# Reviewing antibody mutations against a PTS sugar transporter subunit IIA

An arginine on a surface loop, approached by both antibody chains, was the most distinctive residue of this site. Around it lay more loop residues, including an aspartate and a proline, and a neighboring helix. The target was PTS sugar transporter subunit IIA from a Lentisphaerota bacterium, possibly just one domain of it, and the binder was an antibody Fv. Every structure and outcome described here was computed, and nothing about binding was measured.

Target sequence: MNLKKSLTIETISLDLKGAAKDEILVEMVDLLMASGHIRDRDAVLRAIVEREKRMSTGMQNGIAIPHGKTDSVDCLVAALGIKRTGVDFGALDGLPSTIFVMTVSPDSRTGPYIQFLAAISRPLNDATIRTKILAATSREEVLQLLTS

Starting design: VH: EVQLQQSGPELVQPGASVKISCKTSGYTFTSLFMHWVKQSHGKSLEWIGGIRVRDGKTSYKQSFKDKATLTVDKSSSTAYMELNSLTSEDSAVYYCATWGGYYWGQGTLVTVSA VL: DILLTQSPAILSVSPGERVSFSCRASQSVEARFHWFQQRINGSPRLLIEYASVLQSGIPSRFSGSGSGTDFTLTINSVESEDIADYYCQQFHSLPLTFGSGTKLEIK

Residues are numbered sequentially along each chain, without an antibody numbering scheme. Binder residues carry VH or VL, and all others belong to the target. A script chose the mutations, and each candidate was made from the running best and compared with it.

## VH serine 31 to valine

VH Ser31, in CDR-H1, hydrogen-bonded to the backbone of Ala19 and rested against Ala20. With valine there, the candidate ranked worse, and the starting design stayed the running best. The complex could not be modelled reliably. Valine lacks the hydroxyl and adds a branch, so either lost hydrogen bonding or crowding could have been responsible.

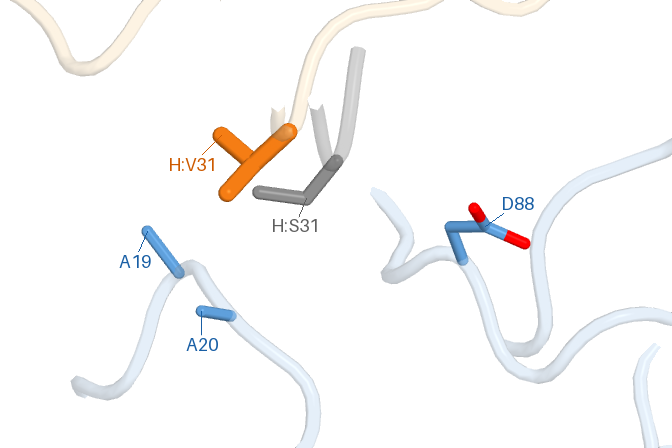
VH serine 31 to valine near Ala19, Ala20 and Asp88, with the old side chain gray, the new one orange and target residues blue. In every panel, a dashed line is a polar contact in that particular model; the discussion ignores those that don't recur across predictions.

## VH phenylalanine 33 to isoleucine

The ring of VH Phe33, also in CDR-H1, lay against Asp88 and Pro96. Isoleucine was predicted to be deleterious and was dropped. Its placement was uncertain, but hydrophobicity alone seemed insufficient: a flat aromatic face can cover a proline ring in a way that a branched chain cannot.

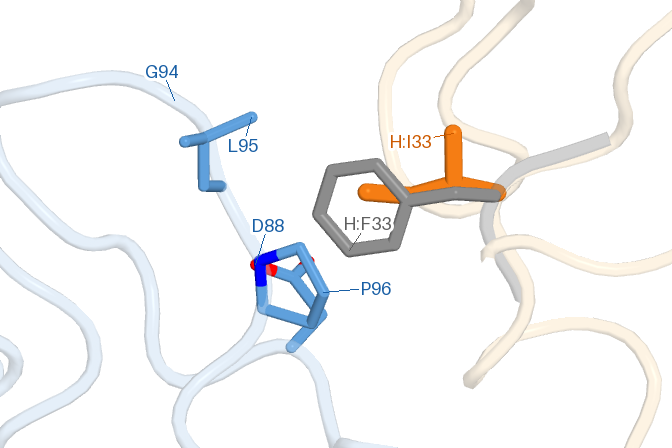
VH phenylalanine 33 to isoleucine, with Asp88, Gly94, Leu95 and Pro96.

## VL tyrosine 50 to arginine and VL serine 52 to leucine

In CDR-L2, VL Tyr50 hydrogen-bonded to the Arg84 backbone and contacted both Arg84 and Leu134, while VL Ser52 only grazed Ala135. The pair ranked worse and was discarded. No dependable arrangement emerged. Replacing the ring with a positive charge beside Arg84 was a plausible cause, though the leucine could have contributed.

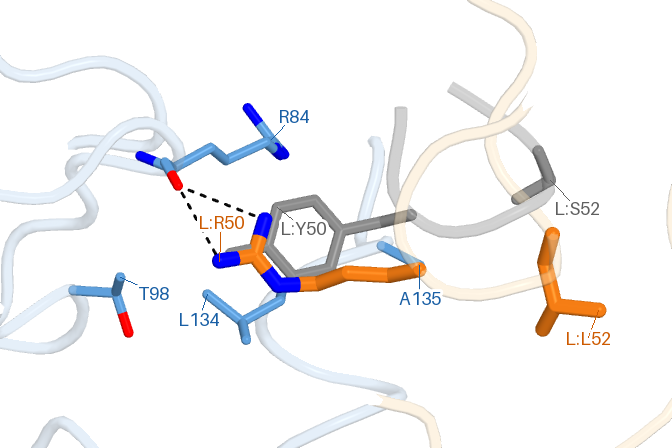
VL tyrosine 50 to arginine and VL serine 52 to leucine, with Arg84, Thr98, Leu134 and Ala135.

## VL arginine 32 to phenylalanine

VL Arg32, in CDR-L1, made only glancing contact with Asn61. Phenylalanine was predicted to be damaging, so arginine stayed. The candidate's position on the target was unresolved, and so faint an original contact did not explain the result.

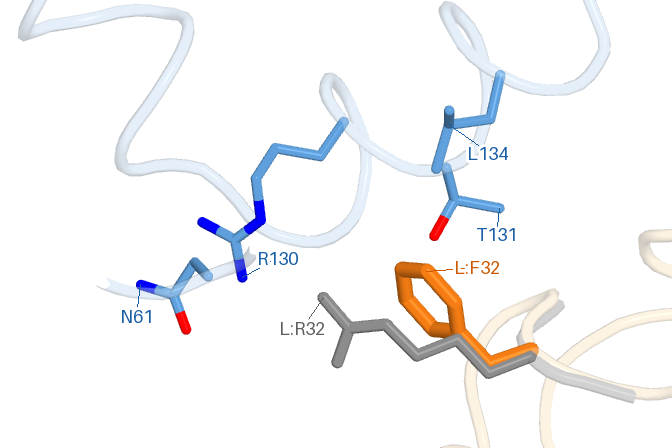
VL arginine 32 to phenylalanine, overlaid on the earlier design's pose, with Asn61, Arg130, Thr131 and Leu134.

## VH serine 31 to aspartate

This mutation put an acid in place of the serine that contacted Ala19 and Ala20. It ranked worse and was not kept. The model gave no trustworthy contacts. Like valine, aspartate is larger than serine, which suggested limited room, and its charge may also have been unwelcome near Asp88.

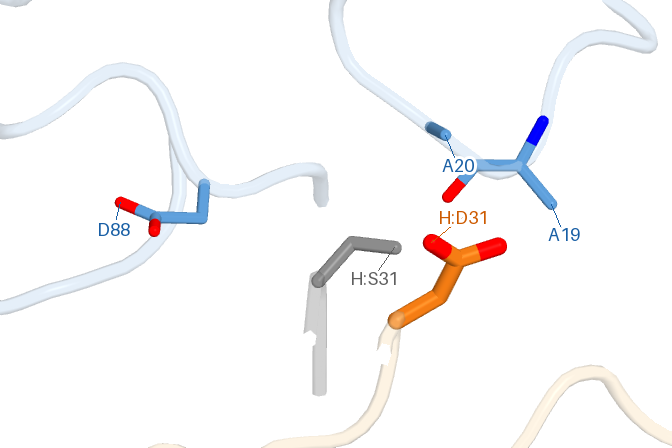
VH serine 31 to aspartate, with Ala19, Ala20 and Asp88.

## VH tyrosine 102 to glutamate

From CDR-H3, VH Tyr102 hydrogen-bonded to the Arg84 backbone and leaned on Thr85. The prediction for glutamate was deleterious, and tyrosine was retained. The complex was poorly defined. An acid might seem a natural partner for Arg84, but this position probably needed the tyrosine's reach to the backbone and its ring against Thr85.

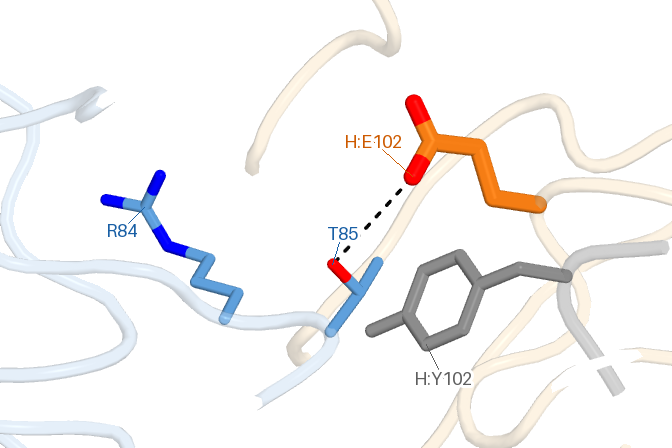
VH tyrosine 102 to glutamate, with Arg84 and Thr85.

## VL tyrosine 50 to leucine

Here VL Tyr50, with its hydrogen bond to the Arg84 backbone and its contacts with Arg84 and Leu134, was changed alone. The candidate ranked worse and was set aside. It could not be placed with confidence. Leucine, like arginine before it, lacks both ring and hydroxyl, so the position likely depended on one or both.

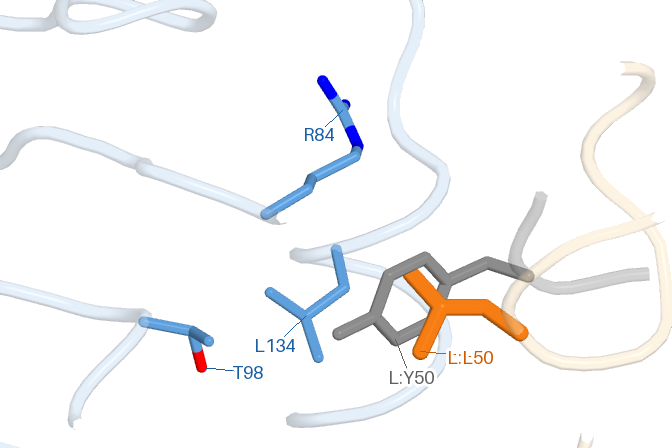
VL tyrosine 50 to leucine, with Arg84, Thr98 and Leu134.

## VH arginine 52 to glutamate and VH lysine 57 to glutamate

In CDR-H2, VH Arg52 lay against Asp88, whereas VH Lys57 had no persistent target contact. The double charge reversal was predicted to be damaging, leaving the starting design in place. No reliable pose was found. Repulsion from Asp88 was a reasonable inference, although the two mutations were not tested separately.

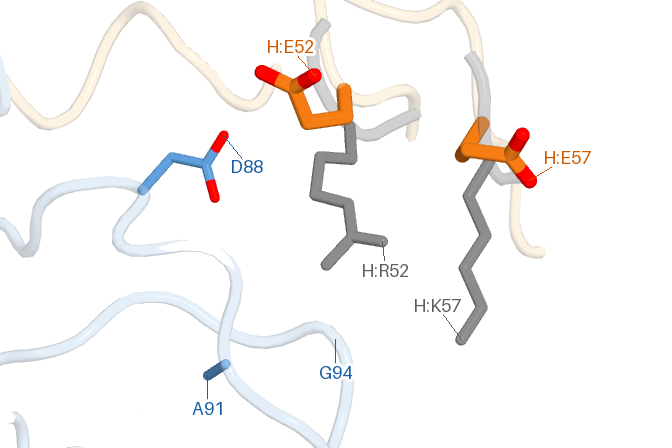
VH arginine 52 to glutamate and VH lysine 57 to glutamate, overlaid on the earlier design's pose, with Asp88, Ala91 and Gly94.

## VH serine 31 to glycine

This mutation removed the serine side chain from its place beside Ala20 and the Ala19 backbone. The candidate ranked far better and became the running best.

VH Gly31 formed a backbone-to-backbone hydrogen bond with Asp88, and nearby VH Thr28 gained a hydrogen bond to Glu23. Having no side chain, glycine can approach closely and adopt backbone angles that other residues resist. It probably let CDR-H1 settle against the target, which also fitted the poorer results with valine and aspartate. The serine's original hydrogen bond had evidently been dispensable.

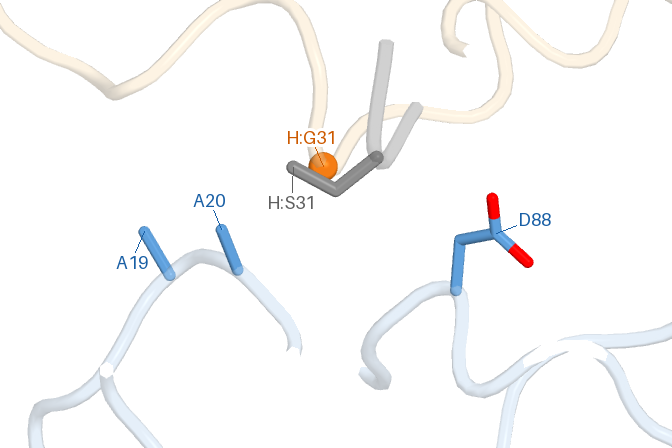
VH serine 31 to glycine, with Ala19, Ala20 and Asp88.

## VH phenylalanine 33 to aspartate

In the new running best, VH Phe33 covered Asp88, Gly94, Leu95 and Pro96. Aspartate was predicted to be strongly deleterious and went no further. The binding geometry became uncertain. As with isoleucine, losing the broad ring was the likely problem, perhaps compounded by a negative charge beside Asp88 and a largely nonpolar patch.

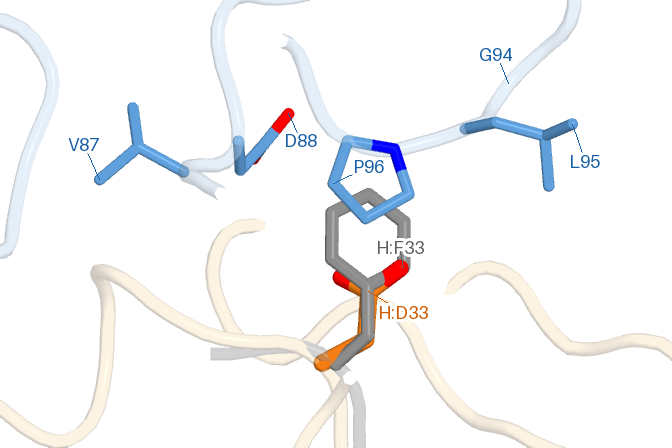
VH phenylalanine 33 to aspartate, overlaid on the earlier design's pose, with Val87, Asp88, Gly94, Leu95 and Pro96.

## VH glycine 31 to leucine and VL arginine 32 to alanine

VH Gly31 made the backbone hydrogen bond with Asp88. VL Arg32 now hydrogen-bonded to the Asn61 backbone, but also sat near the like-charged Arg130. Together the mutations ranked far worse, and neither was kept. The model did not settle on a credible interface. Leucine may have obstructed the close approach of CDR-H1, while alanine could not have reached Asn61, and their effects could not be separated.

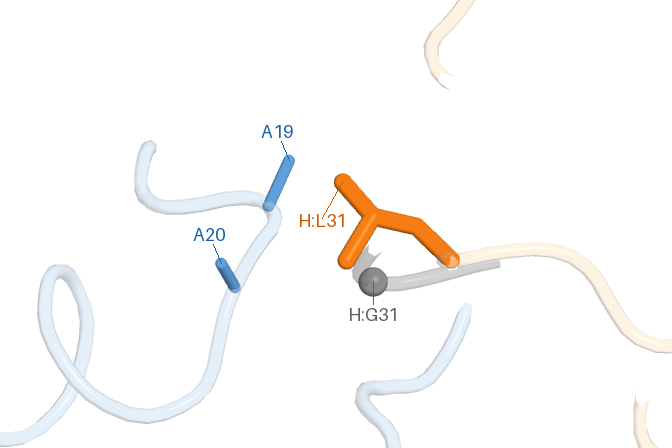
VH glycine 31 to leucine, with Ala19 and Ala20.

## VH glycine 31 to asparagine and VH tryptophan 99 to phenylalanine

Alongside the glycine bonded to Asp88, this candidate changed VH Trp99 in CDR-H3, which spanned Thr85, Gly86, Pro96 and Thr98. The combination was predicted to be highly damaging and was rejected. Its contacts could not be assigned reliably. Asparagine restored bulk at VH position 31, and phenylalanine offered a smaller ring than tryptophan. Either could have accounted for the decline.

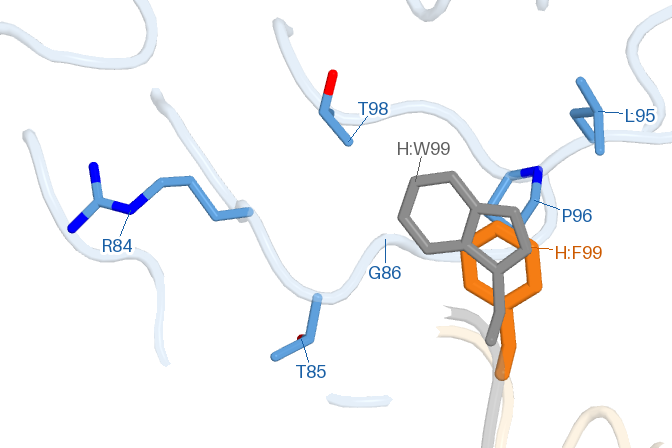
VH tryptophan 99 to phenylalanine, with Arg84, Thr85, Gly86, Leu95, Pro96 and Thr98.

## VL proline 95 to serine

VL Pro95, in CDR-L3, had no consistent contact with the target. Serine was predicted to be beneficial and joined VH Gly31 in the running best. It made no consistent contact either, so contacts did not explain the gain. Releasing proline's backbone constraint might have let the loop adjust, but that remained conjecture.

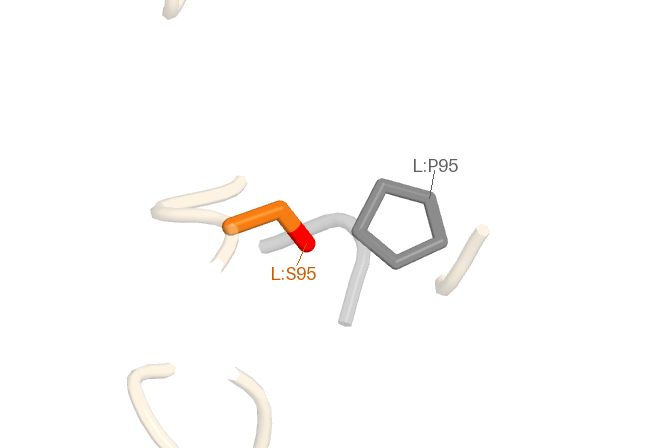
VL proline 95 to serine, with no target residue close enough to be drawn.

## VL glutamate 49 to lysine

Although a framework residue, VL Glu49 formed a salt bridge with Arg84. Lysine ranked far worse, and glutamate stayed. No convincing complex was obtained. The mutation presumably turned an attraction into a repulsion at a residue that both antibody chains engaged.

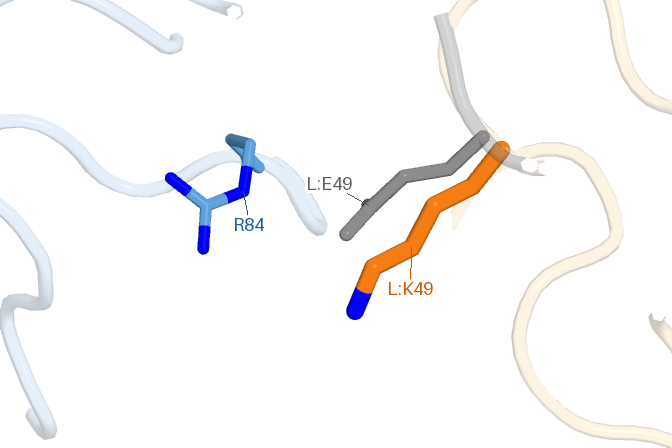
VL glutamate 49 to lysine, overlaid on the earlier design's pose, with Arg84.

## VH tryptophan 99 to glycine

The indole of VH Trp99 lay across Thr85, Gly86, Pro96 and Thr98. Removing it was predicted to be severely deleterious, and the running best was unchanged. The candidate had no well-defined pose. Glycine probably left a gap in the interface and may have loosened CDR-H3. This single mutation supported the importance of the tryptophan more directly than the earlier pair had.

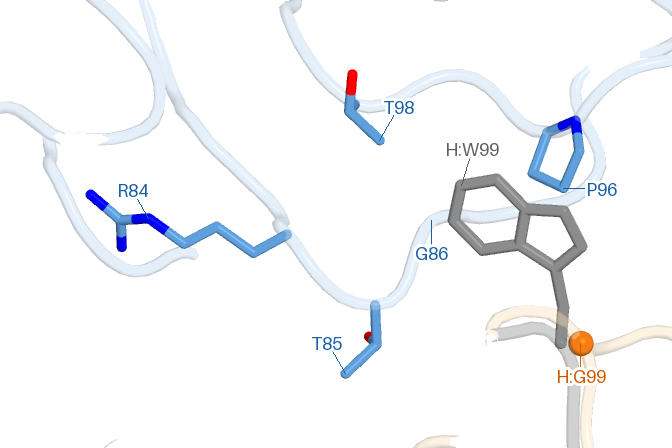
VH tryptophan 99 to glycine, with Arg84, Thr85, Gly86, Pro96 and Thr98.

## VL arginine 32 to tyrosine and VL valine 53 to isoleucine

VL Arg32 rested against Asn61 and hydrogen-bonded to its backbone, while VL Val53, in CDR-L2, contacted Ala135. The pair ranked better, and both mutations entered the running best.

VL Tyr32 only brushed Asn61, Thr98 and Leu134. VL Ile53 kept the Ala135 contact and also reached Arg84. The longer hydrophobic side chain may have filled space there, and removing a positive charge near Arg130 may have helped. Yet phenylalanine and alanine had removed that charge too, in other backgrounds, and those candidates ranked worse. Neither mutation could be credited alone.

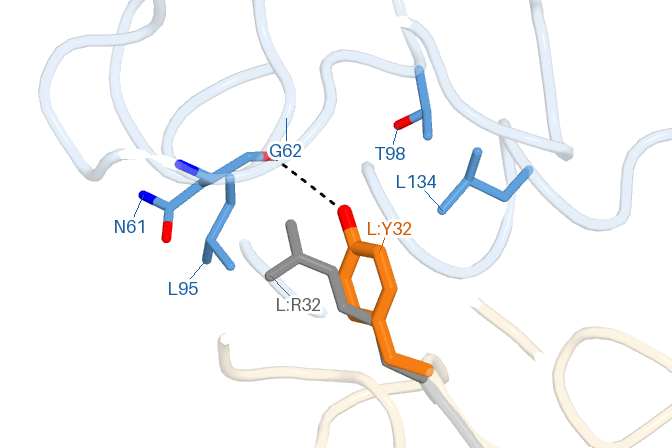
VL arginine 32 to tyrosine, with Asn61, Gly62, Leu95, Thr98 and Leu134.

## VH threonine 30 to isoleucine and VL glutamate 49 to alanine

VH Thr30, in CDR-H1, lightly touched Ala20 and Asp88, and VL Glu49 by now only skimmed Arg84. This candidate ranked far worse and was not adopted. Its pose was unreliable, and such light contacts did not readily explain so large a drop. Losing the acid near Arg84 would fit the lysine result, but isoleucine could also have disturbed the loop next to VH Gly31.

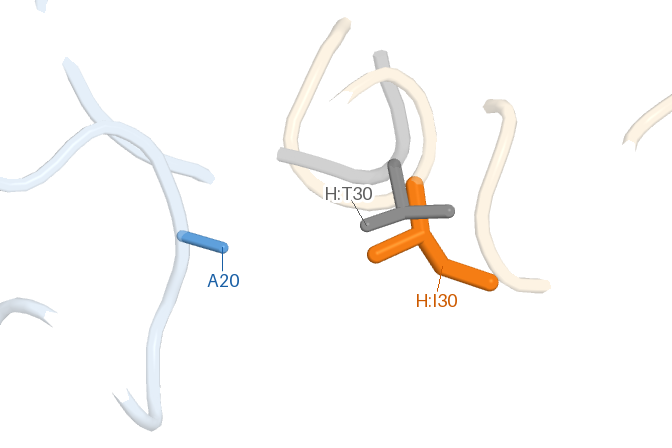
VH threonine 30 to isoleucine, overlaid on the earlier design's pose, with Ala20.

## The final design and what the target favors

The best design overall carried VH serine 31 to glycine, VL arginine 32 to tyrosine, VL valine 53 to isoleucine and VL proline 95 to serine. It ranked far better than the start, and its interface was predicted with confidence.

Final design: VH: EVQLQQSGPELVQPGASVKISCKTSGYTFTGLFMHWVKQSHGKSLEWIGGIRVRDGKTSYKQSFKDKATLTVDKSSSTAYMELNSLTSEDSAVYYCATWGGYYWGQGTLVTVSA VL: DILLTQSPAILSVSPGERVSFSCRASQSVEAYFHWFQQRINGSPRLLIEYASILQSGIPSRFSGSGSGTDFTLTINSVESEDIADYYCQQFHSLSLTFGSGTKLEIK

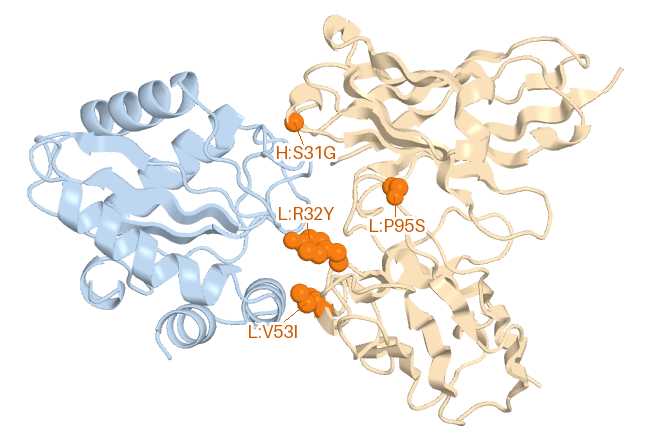
The whole final complex, with the target pale blue, the binder pale orange and the side chains that differ from the start as orange spheres.

Around Arg84, the predictions favored tyrosines at VH 102 and VL 50, each hydrogen-bonded to its backbone, and an acid at VL 49. The stretch from Thr85 to Thr98 suited broad aromatic faces, with VH Trp99 and VH Phe33 both covering Pro96. Asp88 suited glycine at VH 31 for a close backbone contact, together with the positive charges of VH Arg52 and VH Arg54, the latter forming a salt bridge.

At the edges, VH Tyr27 hydrogen-bonded to Lys83, VH Thr28 hydrogen-bonded to Glu23, and VL Glu30 formed a salt bridge with Arg130, though none of these positions was varied. VL Tyr32 and VL Ile53 were supported only as a pair, and VL Ser95 was favored without a clear structural reason.

The predictions argued against any of the side chains tried at VH 31, against trading the contacting aromatics for smaller or charged residues, and against placing positive charge beside Arg84 or negative charge beside Asp88.